# Redesigning a minibinder against Legionellales peptide deformylase

The binder covers a surface of Legionellales peptide deformylase made up of a helix-lined pocket, a short strand, a histidine-rich loop and the C-terminal tail. It is a 68-residue minibinder with five strands and a helix.

Target sequence: MSNYDILQIGNPILRKISTPIQTHEFGTEELKKLSDLLFKILIEHKGVGLASPQIGINKRAIVFGMKQHPIHKHLPSIPYTVLFNPSYTPISDTIIENYEGCFSVGELRGKVPRFKSICYRGYDFEGNFVEREVSDLHARVVQHEYDHLEGILFIDKIQNFASLGFKDELLKSGELLQRPKE

Starting binder: MEKIAENVYRIKFKDGDEYDLRIEKVKDKNGRDRYIVFIGVIFFVAQLRKEPYTPEELEEVLRELEEL

Structure prediction before any mutation:
Amino acid sequence: MSNYDILQIGNPILRKISTPIQTHEFGTEELKKLSDLLFKILIEHKGVGLASPQIGINKRAIVFGMKQHPIHKHLPSIPYTVLFNPSYTPISDTIIENYEGCFSVGELRGKVPRFKSICYRGYDFEGNFVEREVSDLHARVVQHEYDHLEGILFIDKIQNFASLGFKDELLKSGELLQRPKE
Amino acid sequence: MEKIAENVYRIKFKDGDEYDLRIEKVKDKNGRDRYIVFIGVIFFVAQLRKEPYTPEELEEVLRELEEL
């Protein structure tokens, strides 16, 4: 278990704009350690995404990825990626509303509209350019983690607050795993 | 699999991982039963497969999931 706590809503660091990685920081042992740390914490918490401010590091860094589904190849594969100075643009105007949650917001979930498809960009710890066109879950995760770098939490983007609830209650009602709306 | 609500099930894998899923019955263009499966992926929700499952395919995938 790493010694970093994941910061919870109410901690002011979660509301700050994260500081860009400067050109001279790429390729350094310090940035490699940050990259390795983000990946380690993601794996330890069995998460699909994490942003650097969630562990108290006010840098524009995100990590994401997903364990392959054990027996079905239809579940999207999201390669484990640590991305510095990320940005994205929508590929189309299609918006999908679906449930999200966050390590920093306990067991609450809520429906959040996101672009269905995006092109995201950024750099690895060595400064190599990374660019990908992605859709659905992969796109949603990247948009979610990017928002943390702007001090934005998913609860800020819930359009219908009737969708806000605790995970177990939303499971009991059948709401949490409903078909997403366009 | 543990039923936790109407059409909602929890699967516990041998490695300790848990997933919650919901099975939705739909009709194809010929009126035949087909199934769509939504799965919770930690804080997000994904459709397990784009194409709806036939009853036989659904039975097979659930059996395979229970073996893990």
């Amino acid at each position: 278990m790493s010694n970093y706590d994941i910061l919870q809503i109410g901690n002011p660091i979660l509301r700050k704009i994260s500081t860009p990685i400067q050109t001279h920081e790429f390729g350094t042992e310090e940035l490699k350690k940050l990259s390795d740390l983000l990946f380690k914490i993601l794996i330890e918490h069995k998460g699909v995404g994490l942003a650097s401010p969630q562990i108290g590091i006010n840098k524009r860094a995100i990590v994401f990825g997903m364990k392959q589904h054990p027996i079905h190849k239809h579940l999207p594969s999201i390669p484990y990626t640590v991305l510095f100075n990320p940005s994205y643009t929508p590929i189309s105007d299609t918006i999908i509303e679906n449930y999200e949650g966050c390590f920093s917001v306990g067991e609450l979930r809520g429906k959040v509209p996101r672009f269905k498809s995006i092109c995201y960009r950024g750099y690895d710890f060595e400064g190599n350019f990374v660019e990908r066109e992605v859709s659905d879950l992969h796109a949603r995760v990247v948009q979610h983690e990017y928002d943390h770098l702007e001090g934005i939490l998913f609860i800020d983007k819930i359009q219908n607050f009737a969708s806000l609830g605790f995970k177990d209650e939303l499971l009991k009602s059948g709401e949490l795993l409903q078909r997403p709306k366009e | 699999m543990e039923k936790i609500a109407e059409n909602v099930y929890r699967i516990k894998f041998k490695d300790g991982d848990e997933y919650d899923l919901r099975i939705e019955k739909v009709k194809d263009k010929n009126g035949r039963d087909r199934y769509i499966v939504f799965i919770g992926v930690i804080f997000f929700v994904a459709q397990l497969r784009k194409e709806p499952y036939t009853p036989e395919e659904l039975e097979e995938v659930l059996r395979e999931l229970e073996e893990l």

All structures and changes in binding here are predictions, not measurements. Each mutant is built on and compared with the incumbent, the best design so far. Changes are always in the binder, and the contact partners named for its residues belong to the target.

## D17N and L48V

Binder strand residue Asp17 forms salt bridges with target Lys46 and Lys67, while loop residue Leu48 rests against His72 and Leu75. With these changes, predicted binding weakens sharply. No reliable pose emerges, so the lost charge, the shorter side chain or both could be responsible.

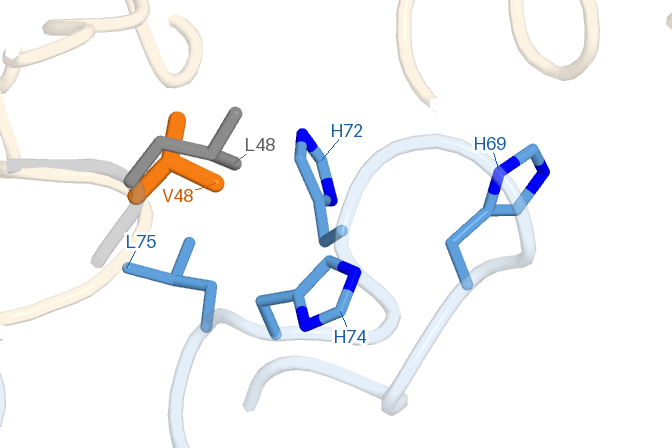
L48V near target His69, His72, His74 and Leu75, with the old side chain gray, the new one orange and target residues blue. Dashes in these pictures mark polar contacts in a single prediction; the text counts only contacts that most of the models share.

## D15Q

Asp15, in a binder loop, pairs with target Lys67. With D15Q in place, the model suggests weaker binding. Glutamine finds no lasting partner, which suggests that the negative charge matters.

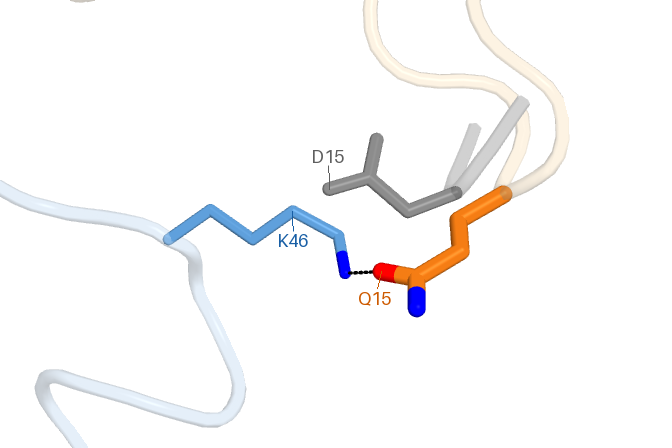
D15Q near target Lys46, with the old binder laid onto the new pose.

## L65M

Leu65, on the binder's helix, touches target Ile71. The L65M variant is predicted to be about as able to bind. Methionine makes no consistent contact, and binder Ile4 leaves Leu171, so these contacts seem dispensable here. The incumbent stays.

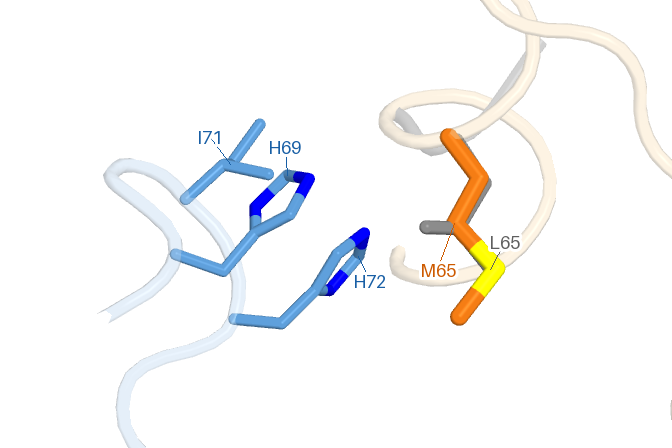
L65M near target His69, Ile71 and His72.

## Y19F, F38E and V41S

Among these binder strand residues, Tyr19 has no regular partner, Phe38 lies against target Leu177, Arg179 and Pro180, and Val41 meets Met66. For predicted binding, the combination is severely detrimental. No pose can be trusted, though making two hydrophobic contact residues polar is a plausible cause.

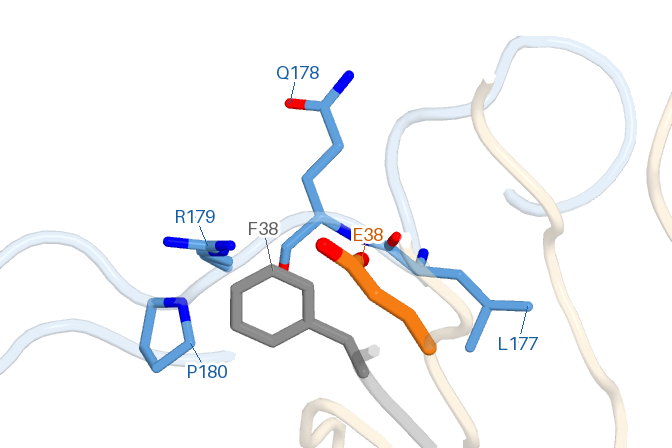
F38E near target Leu177, Gln178, Arg179 and Pro180.

## R22L, G40Q and I42V

On the binder's strands, Arg22 leans on target Leu177 and Gly40 grazes it, while loop residue Ile42 touches Lys46. With these changes, modelled binding weakens. Leu22 contacts Leu177 and Gln178, Gln40 only skims its neighbours, and Val42 moves to Val48. Binder Phe38 loses Leu177, so the fit against the tail may be disturbed.

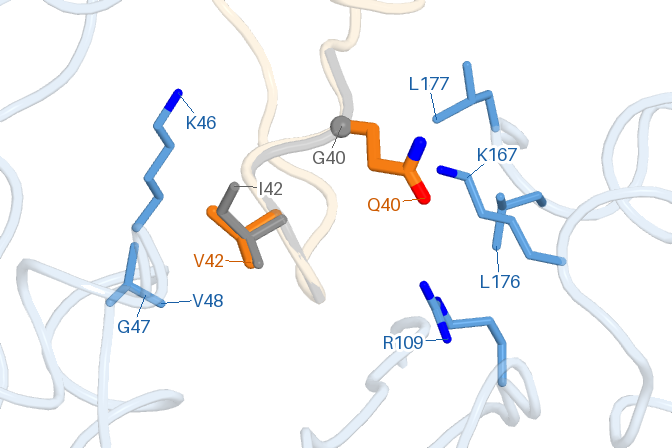
I42V and G40Q near target Lys46, Val48, Arg109 and Leu177.

## I4A, R22I and F38S

Ile4, on the binder's first strand, contacts target Leu171, and Arg22 and Phe38 share Leu177. With all three replaced, the binder is expected to bind worse. The new side chains make glancing contact at most, the pose shifts, and binder Phe43 loses its backbone hydrogen bond to Gly101. Less hydrophobic coverage of the tail is a likely reason.

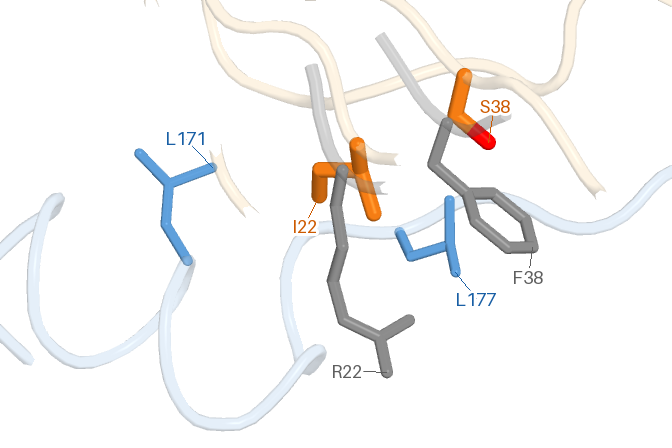
F38S and R22I near target Leu171 and Leu177, with the old binder laid onto the new pose.

## V45Q

Val45, on the binder's last strand, touches target Leu177 and hydrogen-bonds through its backbone to Asn98. V45Q is predicted to leave the binder less able to bind. Glutamine hydrogen-bonds to Asn98 and the Leu177 backbone, but binder contacts with Leu171 and Lys172 disappear. The new bonds may not repay those losses and the cost of shedding water.

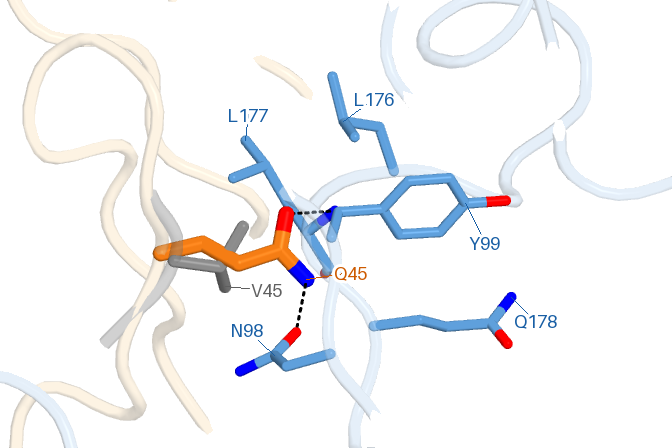
V45Q near target Asn98, Tyr99 and Leu177.

## L68K

The binder's last residue, Leu68, sits against target Pro70 and Ile71. For predicted binding, L68K is beneficial, and this mutant becomes the incumbent. Lysine retains only Pro70, but elsewhere binder Phe13 reaches His69, Val41 reaches Leu137 and Glu64 pairs with Lys73. The gain may come from this resettling, since lysine's own contacts do not explain it.

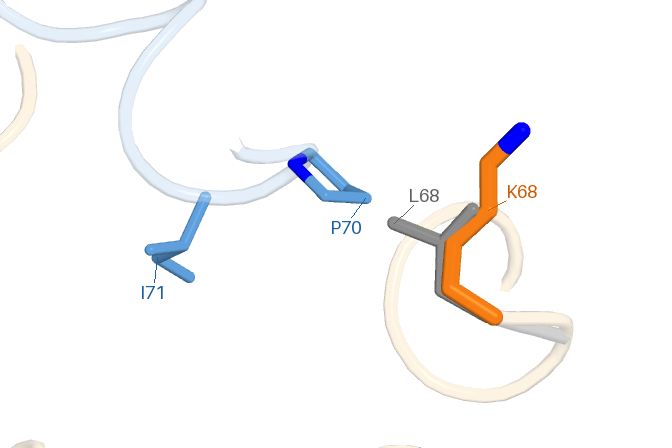
L68K beside target Pro70 and Ile71.

## V8K, L48M and L65F

Binder strand residue Val8 brushes target Leu171 and Leu177, Leu48 now touches His74 and Leu75, and Leu65 meets Ile71. With these changes, computed binding weakens greatly. Lys8 contacts Gly174, Met48 keeps only His74, and Phe65 moves to His72. Binder Asp17 loses its Lys46 salt bridge, perhaps because the histidine-rich loop is gripped differently.

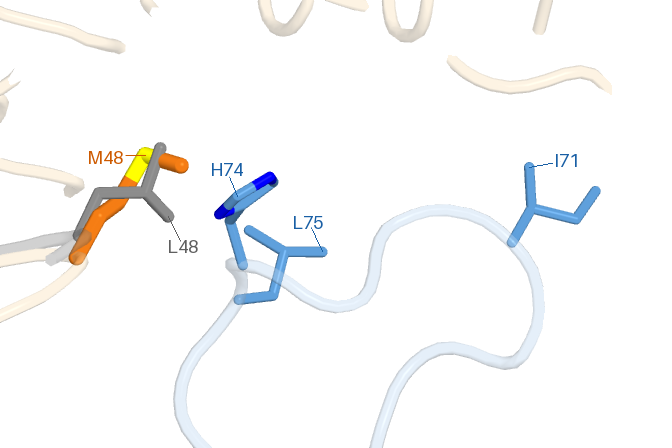
L48M near target Ile71, His74 and Leu75.

## A5G, I36Y and I42G

On the binder's strands, Ala5 touches target Lys172 and Ile36 just reaches Arg179, while Ile42 rests on Lys46. With these changes in place, the model suggests better binding, and all three carry forward. Tyr36 lies against Arg179, a good partner for an aromatic ring. The glycines make little contact, but binder Glu6 gains a backbone hydrogen bond with Lys172. Added flexibility may help, though no change is tested alone.

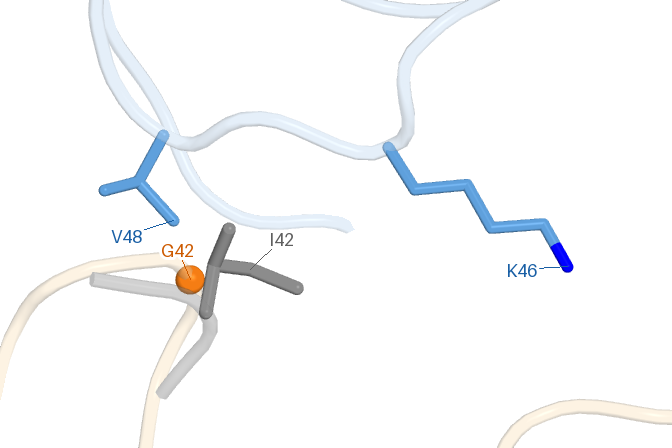
I42G near target Lys46 and Val48.

## V45Y and K68L

Binder Val45 still meets target Asn98 and Leu177, and Lys68 touches Pro70. This variant is predicted to be better able to bind and becomes the incumbent. Tyr45 keeps both partners, adds Tyr99, Arg109 and Leu176, and hydrogen-bonds to Arg109, while Leu68 stays on Pro70. Because K68L undoes an earlier gain, tyrosine is the likelier contributor, its ring perhaps filling space that valine and glutamine cannot. The pair is not separated, however.

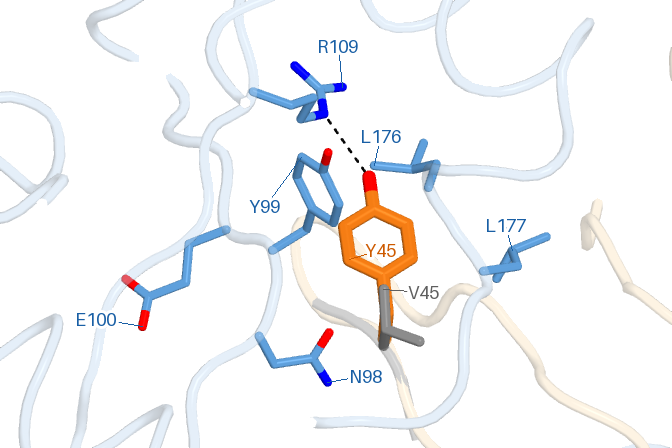
V45Y among target Asn98, Tyr99, Arg109, Leu176 and Leu177.

## F13I, E24W and Q47E

These are all binder strand positions: Phe13 covers target His69 and Ile71, Glu24 pairs with Arg179, and Gln47 skims Leu75 and Arg179. For predicted binding, the set is strongly detrimental. Ile13 loses steady contact, Trp24 meets Gly174 and Leu177, and Glu47 takes up an Arg179 salt bridge. The pose shifts and binder Asp15 loses Lys67, so the new contacts apparently cannot replace the old arrangement.

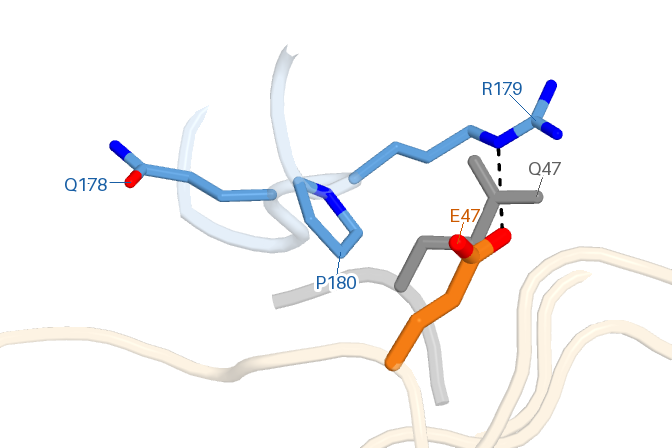
Q47E near target Gln178, Arg179 and Pro180, with the old binder laid onto the new pose.

## Y36E and I39F

On one binder strand, Tyr36 rests on target Arg179, and Ile39 on Ile71 and His72. With these changes, modelled binding drops steeply. Glu36 pairs with Arg179 while binder Glu24 loses that pairing, suggesting a mere exchange of salt bridges. Phe39 trades Ile71 for Leu75 and may crowd out binder Leu48.

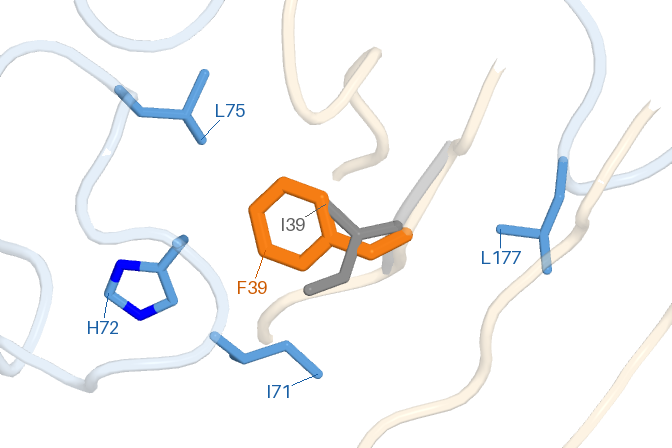
I39F near target Ile71, His72, Leu75 and Leu177.

## Y19A and A46K

Binder Tyr19 now spans target His69, Ile71 and His72, and strand residue Ala46 touches Leu75. With both replaced, the binder is expected to bind much worse. Ala19 only grazes His69, Lys46 of the binder adds Gln178, and the pose shifts. Removing the ring probably leaves a gap, though the bulky lysine could also contribute.

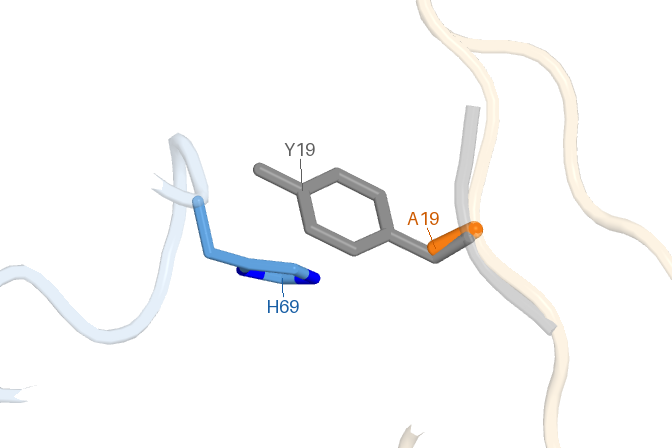
Y19A near target His69, with the old binder laid onto the new pose.

## I4Q, E6Y and F44E

Binder Ile4 touches target Leu171, loop residue Glu6 bonds to the Lys172 backbone, and strand residue Phe44 sits among Val48, Glu100, Leu137, Arg140, Val141 and His144. This variant is predicted to be far less able to bind. The pose shifts, Gln4 loses contact, and Tyr6 lies along the tail without the backbone bond. Glu44 abandons the pocket for Tyr99, Leu176 and Gln178. A largely hydrophobic pocket should disfavor an acid, making F44E the main suspect.

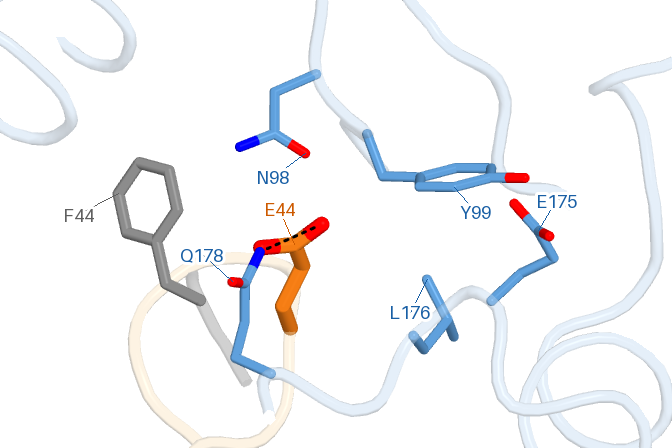
F44E near target Tyr99, Leu176 and Gln178, with the old binder laid onto the new pose.

## E6S, F13R and L65F

Binder Glu6 bonds to target Lys172, Phe13 covers His69 and Ile71, and Leu65 touches Pro70 and Ile71. For predicted binding, these changes are detrimental. Ser6 preserves the backbone bond, Arg13 hydrogen-bonds to His69, and Phe65 contacts Ile71 and His72. Binder Asp17 and Tyr19 lose His69 and Asp15 loses Lys67, pointing to a looser hold on that loop.

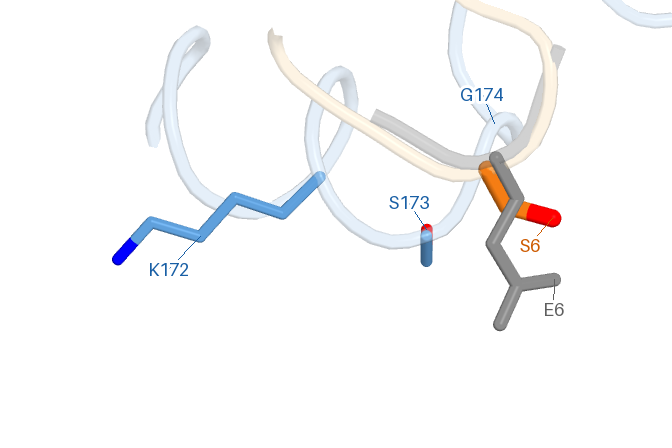
E6S near target Lys172, Ser173 and Gly174.

## E6S, R22S and F38D

Besides binder Glu6's bond to target Lys172, Arg22 touches Gly174 and hydrogen-bonds to the Leu177 backbone, and Phe38 covers Leu177, Gln178 and Arg179. With these changes, computed binding weakens sharply. Ser6 again keeps its bond, but Ser22 retains only a nonbonding contact with Leu177. Asp38 pairs with Arg179 as binder Glu24 lets go, probably poor compensation for the lost ring.

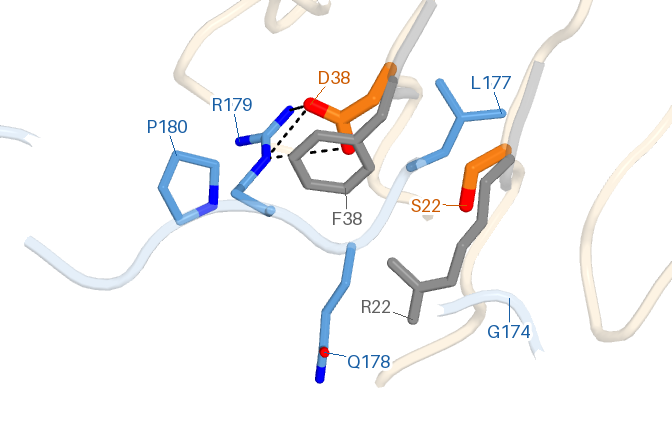
F38D and R22S near target Gly174, Leu177, Gln178 and Arg179.

## What this target wants

The best design carries A5G, I36Y, I42G and V45Y, with position 68 back to leucine. It is predicted to bind far better than the start, with a confidently modelled interface.

Final binder: MEKIGENVYRIKFKDGDEYDLRIEKVKDKNGRDRYYVFIGVGFFYAQLRKEPYTPEELEEVLRELEEL

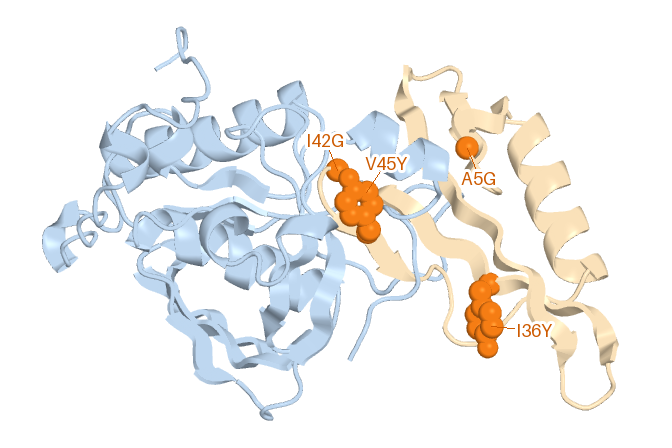
The final complex, with the target pale blue, the binder pale orange and side chains that differ from the start as orange spheres.

The predictions favor binder Phe44 in the pocket around target Leu137 and Val141, flanked by Phe43 bonding to the Gly101 backbone and Tyr45 reaching Arg109. Against the histidine-rich loop, they favor binder rings at 13 and 19 and aliphatic side chains at 39 and 48. Acids at 15 and 17 suit target Lys67 and Lys46. Along the target's tail, the favored binder residues are Arg22, Glu24, Tyr36 and Phe38, with glycines at 5 and 42 accommodated elsewhere. Binder position 68 takes leucine or lysine, and 65 tolerates methionine.

The predictions argue against neutralizing those acids, putting glutamine at 45, or trading interface rings for small or charged side chains, even when a new salt bridge to target Arg179 results. Most of these preferences come from grouped changes, so they are firmer for patches than for single positions.